The target is the pilus assembly protein PilZ from a Gammaproteobacteria bacterium.

Target sequence: MAISVKPGILPYHISDRATLYRSYMPYLKYGGLFVEIDKPYQLGDEIFLLLTLIDEPEKIPIAGEIVWVTPVNAQNNHKAGIGIHFTDNNEFMVTLREKIARYIQEIDASSLTQTM

Starting nanobody, numbered sequentially along the chain: QVQLQESGGGLVQPGGSLRLSCAASGLTDSTPAMGWFRQAPGKEREFVAMILRSVGSTDYADSVKGRFTISRDNGKNTVYLQMDSLKPEDTAVYYCAAGGPPGYSGFDEDHVDSWGQGTQVTVSS

Predicted structure:
């Protein structure tokens, strides 16, 4: 995977487990994340996500590719944002997916129902 | 406007197979997912399967996992639901759906932008 000459670094903070649950896409190969953002991205753009995950002390660098875009004013009041497909499967990314899975397993089922 | 046309429903014996098709027109890049829901008599409509149009990743309801397979054609505008090992409890009207964005649980009915008319699947006991 190559990073562009002017890499787009996107800092993003997921502040709680409910937001992580709504954003994480385990069915993508290597995982994926929906990021709520109103910036002009295109399908296939490479992106470098700098993720602050809940209260983890270290930011998590994630290489990804944009696989969908929900524009502002999308039908049915969908949140504007981008779907990011993680493109690396190194040891850090494996550990990240395991950590995400643990956060999600600890979520109160009633809280998930309320936030959906 | 997105329009969805289902076909392939019918009557089948338990253990049999059917293949549903959904032809779509008017899809855009902002419609990342297509999928299937079903509604049995007297029950609420429930998620069955989804496929992401751009990357082909799939997700399934637990009740159909291992028996149903969703796929798409090369144009990404037609999706199929191959239903094997059918059971009487699979009897329902099957609806094609298009929309997004999907989340952790896959394709959420509240995020469906367009529905097909439905096609009846009946599995005789």
């Amino acid at each position: 995977m190559a990073i562009s000459v002017k890499p787009g670094i996107l800092p993003y903070h997921i502040s709680d487990r409910a937001t992580l649950y709504r954003s994480y896409m385990p069915y993508l190969k290597y995982g994926g994340l929906f990021v709520e953002i109103d910036k002009p991205y295109q399908l296939g753009d490479e992106i470098f996500l700098l993720l602050t995950l809940i209260d983890e002390p270290e930011k998590i660098p994630i290489a990804g590719e944009i696989v969908w875009v929900t524009p502002v004013n999308a039908q049915n009041n969908h949140k504007a944002g981008i779907g990011i497909h993680f493109t690396d499967n190194n040891e850090f990314m494996v550990t990240l997916r395991e950590k995400i899975a643990r956060y999600i397993q600890e979520i109160d089922a009633s809280s998930l129902t309320q936030t959906m | 406007q997105v329009q969805l046309q289902e076909s392939g429903g019918g009557l089948v014996q338990p253990g049999g197979s059917l293949r549903l098709s959904c032809a779509a027109s008017g899809l855009t890049d902002s419609t990342p997912a297509m999928g299937w829901f079903r509604q049995a008599p007297g029950k609420e409509r429930e998620f069955v399967a989804m496929i992401l149009r751009s990357v082909g990743s799939t997700d399934y309801a637990d009740s159909v996992k291992g028996r149903f397979t969703i796929s798409r054609d090369n144009g990404k505008n037609t999706v199929y639901l191959q239903m094997d090992s059918l059971k009487p409890e699979d009897t329902a009207v099957y609806y094609c759906a298009a929309g997004g964005p999907p989340g952790y649980s896959g394709f959420d009915e509240d995020h469906v932008d367009s529905w097909g008319q439905g096609t009846q699947v009946t599995v005789s006991s």

Every statement about binding rests on a computed assessment of a predicted structure, not on a measurement.

## Design 1: S57E and P102G

With S57E in CDR2 and P102G in CDR3, predicted affinity increases. Ser57 only grazes the target's Tyr27, Leu28 and Lys29, whereas the longer Glu57 rests against Leu28 and Lys29 and hydrogen bonds to the Lys29 backbone. Gly102 gives up the proline's packing against target Tyr27 and Trp68, though the binder's Pro101 now reaches Tyr27. An acid beside a lysine is a plausible gain, but the credit cannot be split. Both edits carry forward into the incumbent, the best design so far.

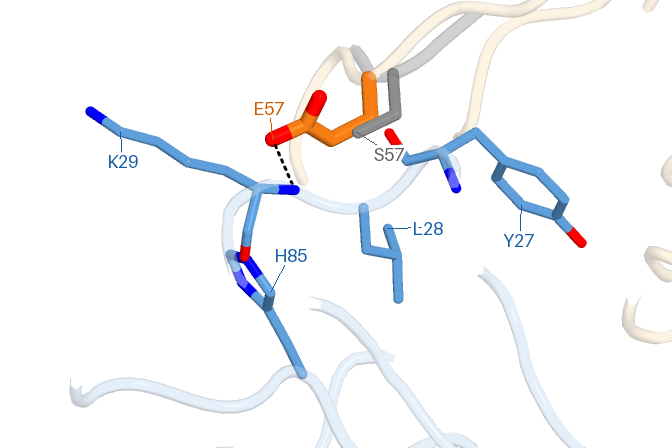
S57E beside target Tyr27, Leu28, Lys29 and His85, with the old side chain gray, the new one orange and target residues blue. Each close-up shows one of several predicted models, with close polar atoms joined by dashes; the description keeps to bonds found in a majority of the models.

## Design 2: S30R and Y104R

Relative to the incumbent, S30R with Y104R is predicted to bind far worse. Ser30 in CDR1 sits against target Pro71. Tyr104 in CDR3 lies among the target's Tyr21, Tyr24, Pro26 and Ile104, making backbone hydrogen bonds to both tyrosines. The new complex cannot be modelled reliably, so any explanation is tentative, but a charged arginine seems ill suited to that largely nonpolar patch.

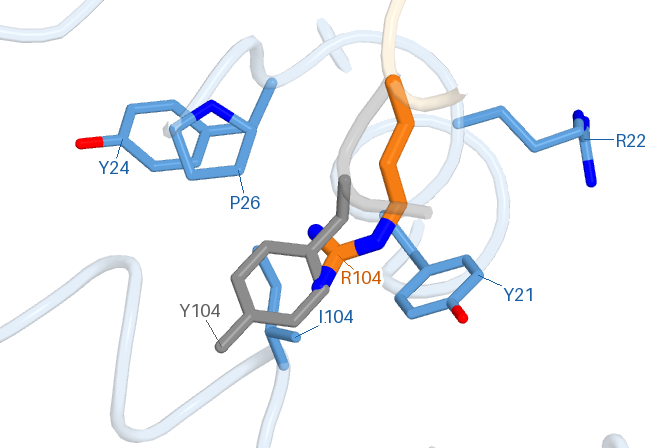
Y104R with target Tyr21, Arg22, Tyr24, Pro26 and Ile104.

## Design 3: V55M

V55M in CDR2 is a predicted regression from the incumbent. Val55 makes a compact hydrophobic contact with Val67 on a target strand. Methionine is also hydrophobic, but longer and more flexible, and may fit less neatly. Its placement is too uncertain to show the cause.

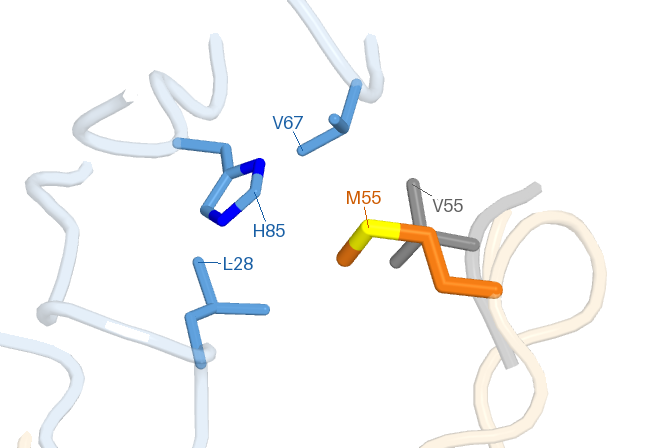
V55M near target Leu28, Val67 and His85.

## Design 4: G100H

As a result of G100H in CDR3, computed affinity rises. Gly100 hardly reaches target His78, while His100 lies against Thr70 and His78 and hydrogen bonds to the latter. The binder's Gly103 also gains a backbone bond to target Arg22, although Asp113 loses its packing against target Asn76. A ring that can both pack and hydrogen bond appears well matched to this polar spot. His100 joins the incumbent.

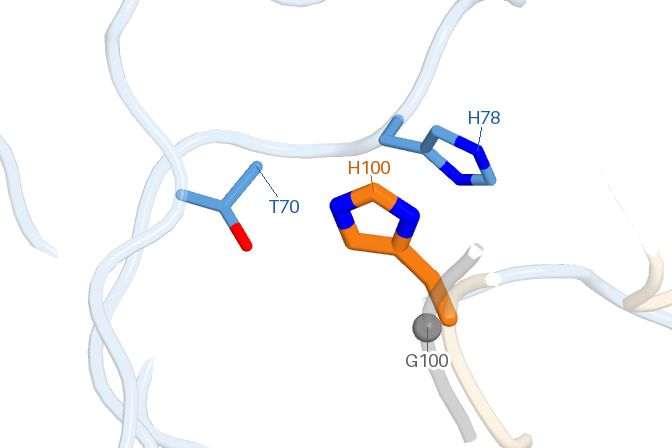
G100H next to target Thr70 and His78.

## Design 5: Y104N and S105R

Compared with the incumbent, the CDR3 pair Y104N and S105R is expected to bind far worse. Asn104 still touches target Tyr21 and Pro26 and makes backbone bonds, now to Arg22 and Tyr24, but loses the tyrosine's packing against Tyr24 and Ile104. Arg105 only brushes target Tyr21, where serine sat snugly. Backbone bonding apparently cannot make up for the lost packing, though either edit could contribute.

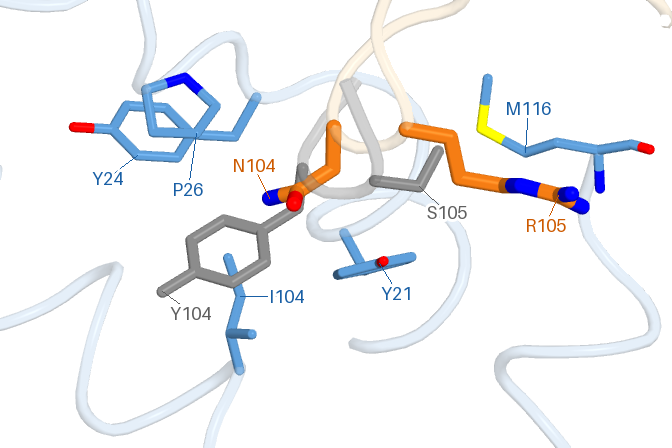
Y104N and S105R with target Tyr21, Tyr24, Pro26, Ile104 and Met116.

## Design 6: D29L and G103R

D29L with G103R comes out as a large predicted step back. Asp29 in CDR1 has only a glancing contact with target Leu43, while Gly103 in CDR3 bonds backbone to backbone with target Arg22. No trustworthy arrangement emerges for the edited complex. Leucine beside leucine looks reasonable, so I suspect the arginine, which adds bulk and positive charge near Arg22, but that is only an inference.

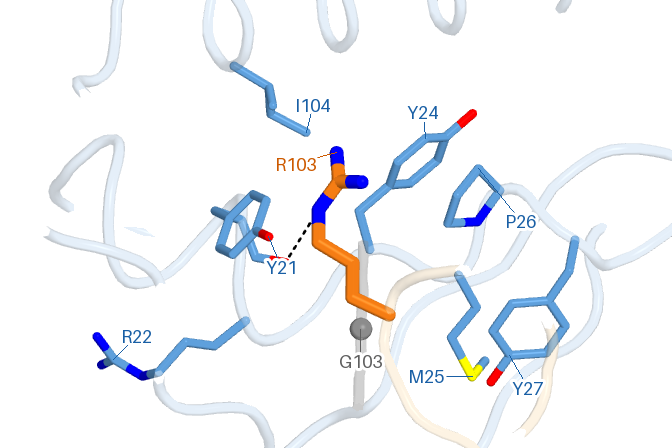
G103R beside target Tyr21, Arg22, Tyr24, Met25, Pro26, Tyr27 and Ile104.

## Design 7: H100G and H111A

With H100G and H111A in CDR3, predicted affinity drops sharply. Going back to glycine removes the packing against target Thr70 and His78 and the hydrogen bond to His78. The binder's Gly103 also loses its bond to target Arg22. His111 has no consistent target contact, and Ala111 merely skims target His78. Losing His100 likely explains part of the drop, but His111 may matter in ways the contacts do not show.

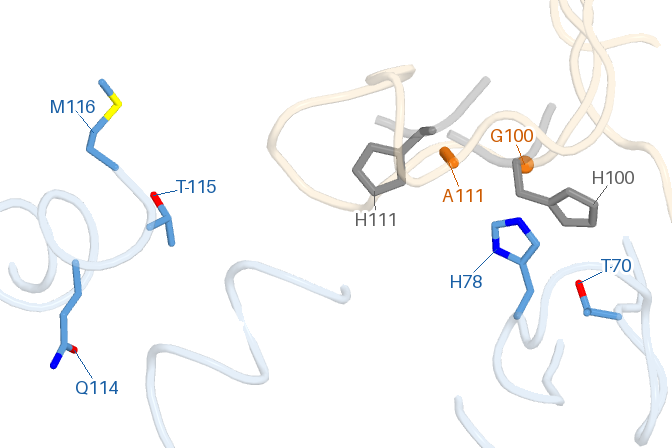
H100G and H111A with target Thr70, His78, Gln114, Thr115 and Met116.

## Design 8: A33V and L52I

Relative to the incumbent, A33V in CDR1 with L52I in CDR2 is predicted to bind better. Neither residue at position 33 touches the target consistently, and Ile52 keeps the leucine's contact with target Leu28 while losing Trp68.

The gains lie elsewhere. The binder's Glu57 hydrogen bonds to target His85, His100 bonds to target Thr70, and Pro101 meets target Met25, although Gly103 lets go of target Arg22. The two beta-branched side chains may settle the loops into a better position. Both carry forward, with their separate contributions unknown.

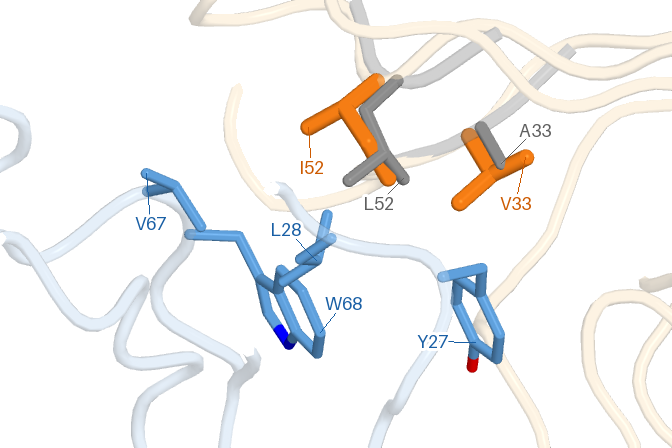
L52I and A33V with target Tyr27, Leu28, Val67 and Trp68.

## Design 9: S54Y

For S54Y in CDR2, the prediction is essentially no change from the incumbent. Ser54 hydrogen bonds to the backbone of target Val67. Tyr54 exchanges that bond for packing against the target's Leu43, Gly44 and Val67, and the binder's Pro101 picks up target Tyr27. The added surface seems to roughly offset the lost bond, and Ser54 stays.

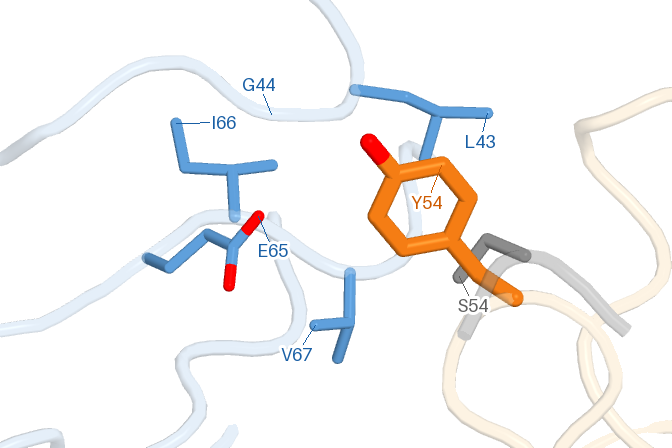
S54Y near target Leu43, Gly44, Glu65, Ile66 and Val67.

## Design 10: H100R and P101Y

As a result of H100R and P101Y in CDR3, modelled affinity falls steeply. Arg100 still leans on target His78 but loses Thr70 and the histidine's hydrogen bonds. Tyr101 keeps the proline's contacts with target Met25 and Trp68 and adds Tyr27 and Met116.

Meanwhile, the binder's Ile52 loses target Leu28, Glu57 loses target His85, and Gly103 loses its backbone bond to target Tyr27. The bulkier pair may displace the loops, costing more than the extra contacts return.

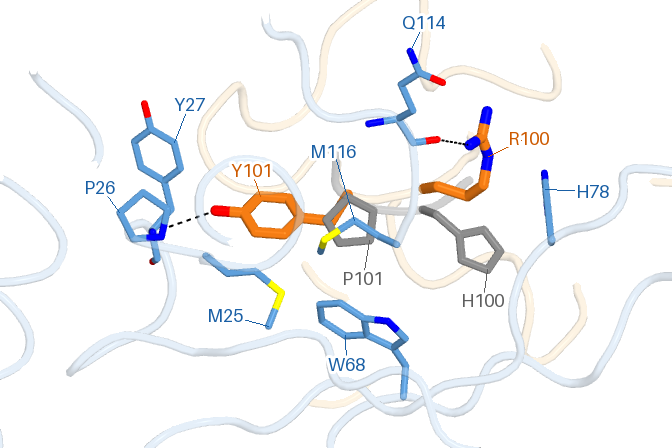
P101Y and H100R with target Met25, Pro26, Tyr27, Trp68, His78, Gln114 and Met116.

## Design 11: E57R and H100T

Against the incumbent, E57R with H100T is predicted to bind worse. Arg57 lies along target Leu28 and Lys29 but lacks the glutamate's bonds to the Lys29 backbone and His85, and it puts a positive charge beside a lysine. Thr100 scarcely reaches target His78, and the binder's Asp113 loses its bond to target Asn76. Both edits remove polar contacts, so either could be responsible.

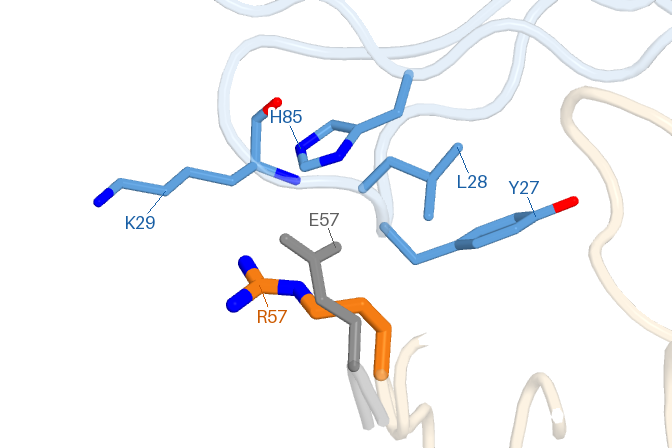
E57R beside target Tyr27, Leu28, Lys29 and His85.

## Design 12: H100S and D113Q

H100S with D113Q, both in CDR3, marks a predicted decline from the incumbent. His100 bonds to target Thr70 and His78, while Asp113 rests against target Gln75 and bonds to Asn76 and His78. Neither Ser100 nor Gln113 holds a lasting contact. Both replacements can form hydrogen bonds, which suggests that this target loop asks for particular reach, geometry or charge as well as polarity.

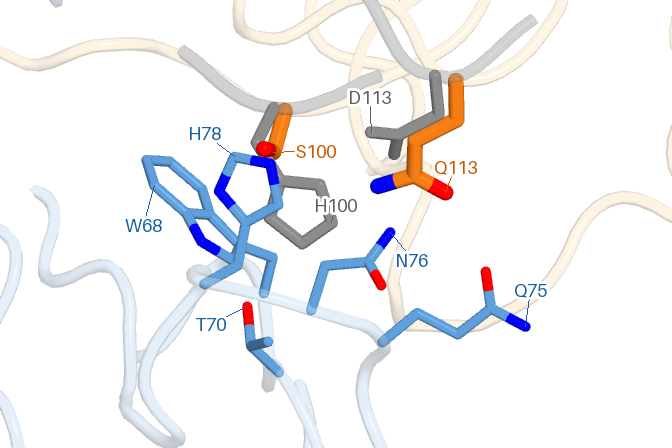
H100S and D113Q with target Trp68, Thr70, Gln75, Asn76 and His78.

## Design 13: E57S and H100G

When E57S and H100G restore the starting residues, predicted affinity decreases. Ser57 bonds to the backbone of target Tyr27 and touches Leu28, but gives up Lys29 and His85. Gly100 loses target Thr70 and His78. This agrees with the predicted benefit of His100 alone, although it does not isolate the value of Glu57.

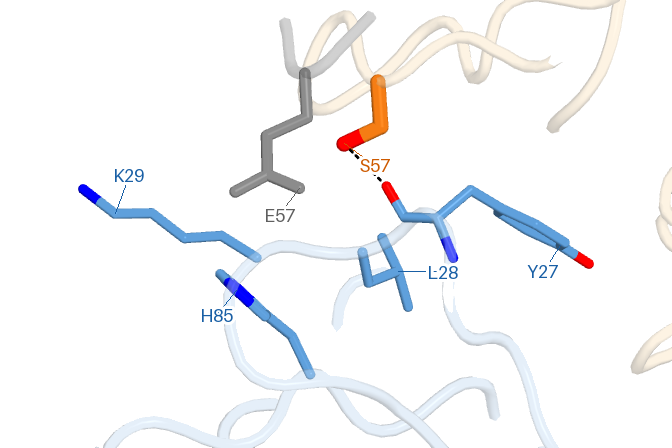
E57S with target Tyr27, Leu28, Lys29 and His85.

## Design 14: Y104G

Relative to the incumbent, Y104G is expected to bind far worse. Gly104 keeps only faint contact with target Tyr21, Tyr24 and Pro26, loses the target's Ile104, and no longer makes the backbone bonds. Farther away, the binder's Glu57 loses target His85 and His100 loses its bond to target Thr70. New contacts from the binder's Pro101 and Gly102 to target Tyr27 do not compensate. This single edit isolates Tyr104, whose ring appears to anchor CDR3 and steady the wider interface.

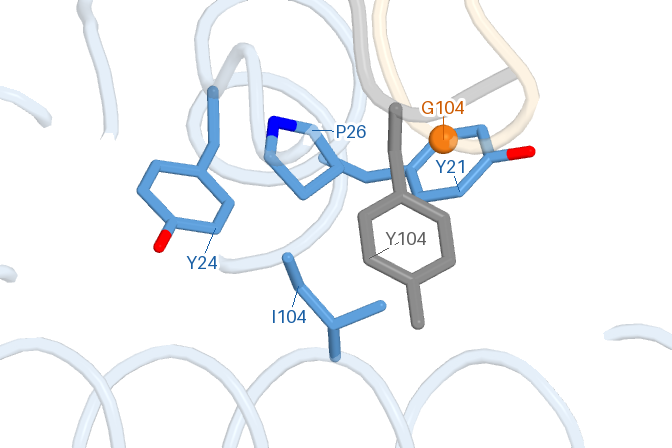
Y104G among target Tyr21, Tyr24, Pro26 and Ile104.

## Design 15: H100Y and G103L

The CDR3 pair H100Y and G103L is a large predicted regression. In the incumbent, His100 bonds to target Thr70 and His78, and the Gly103 backbone bonds to target Tyr27. The edited binder cannot be placed with confidence, so its contacts offer no explanation. Position 103 may have little room for a side chain, which would also fit G103R, but neither substitution is tested alone.

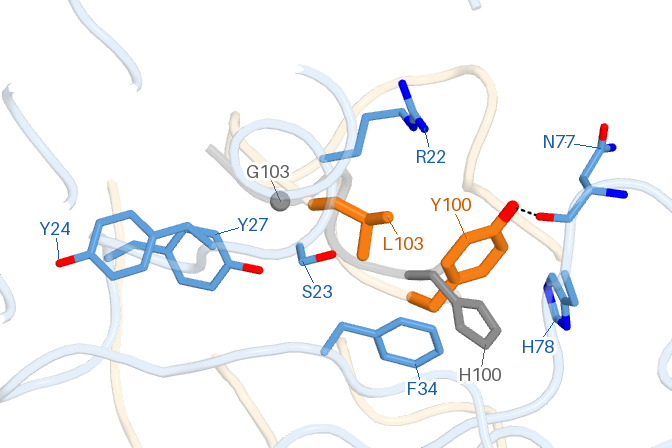
G103L and H100Y with target Arg22, Ser23, Tyr24, Tyr27, Phe34, Asn77 and His78.

## Design 16: S30N and G106Q

With S30N in CDR1 and G106Q in CDR3, computed affinity goes down. Asn30 keeps the serine's contact with target Pro71, and Gln106 presses against target Tyr27, which glycine only grazes. However, the binder's Ile52 loses target Leu28 and Glu57 loses its bond to target His85. The added bulk may nudge CDR2 out of place.

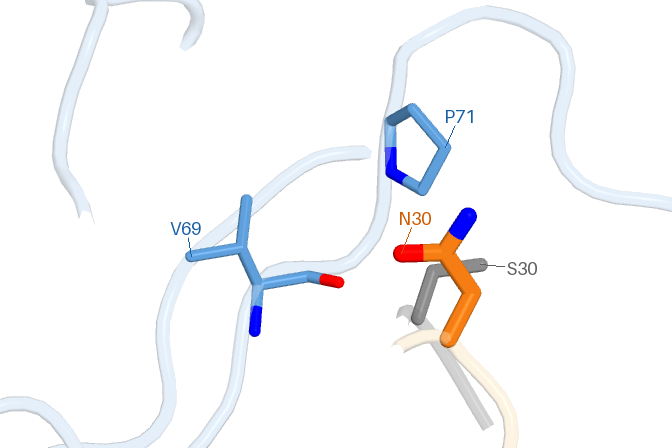
S30N near target Val69 and Pro71.

## What the predictions favor

The best overall is design 8, carrying A33V, L52I, S57E, G100H and P102G. It is predicted to bind far better than the starting nanobody, with a confidently modelled interface.

Final sequence: QVQLQESGGGLVQPGGSLRLSCAASGLTDSTPVMGWFRQAPGKEREFVAMIIRSVGETDYADSVKGRFTISRDNGKNTVYLQMDSLKPEDTAVYYCAAGHPGGYSGFDEDHVDSWGQGTQVTVSS

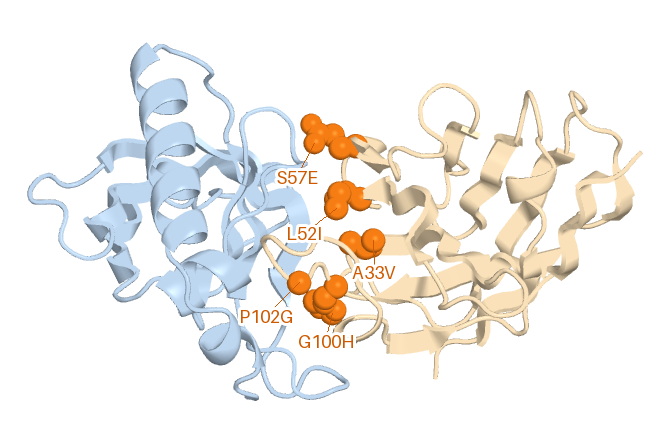
The final complex, with the target pale blue, the binder pale orange and side chains that differ from the start shown as orange spheres.

The predictions favor an aromatic anchor at binder position 104, where tyrosine fits among the target's Tyr21, Tyr24, Pro26 and Ile104. They also favor histidine at 100, packing and hydrogen bonding with target Thr70 and His78. Both preferences are supported by single edits.

Paired edits give weaker support for acids at 57, facing target Lys29 and His85, and at 113, facing target Asn76 and His78. Compact nonpolar residues suit the surface between these sites: Ile52 against target Leu28, Val55 against target Val67, and Pro101 against target Met25 and Trp68. Position 54 accepts either serine or tyrosine.

The predictions argue against losing the ring at 104, replacing His100 or putting methionine at 55 and, less directly, against a positive charge at 57 or bulk at 101, 103 and 106. Extra contacts at one position are not favored when they cost established hydrogen bonds and packing elsewhere.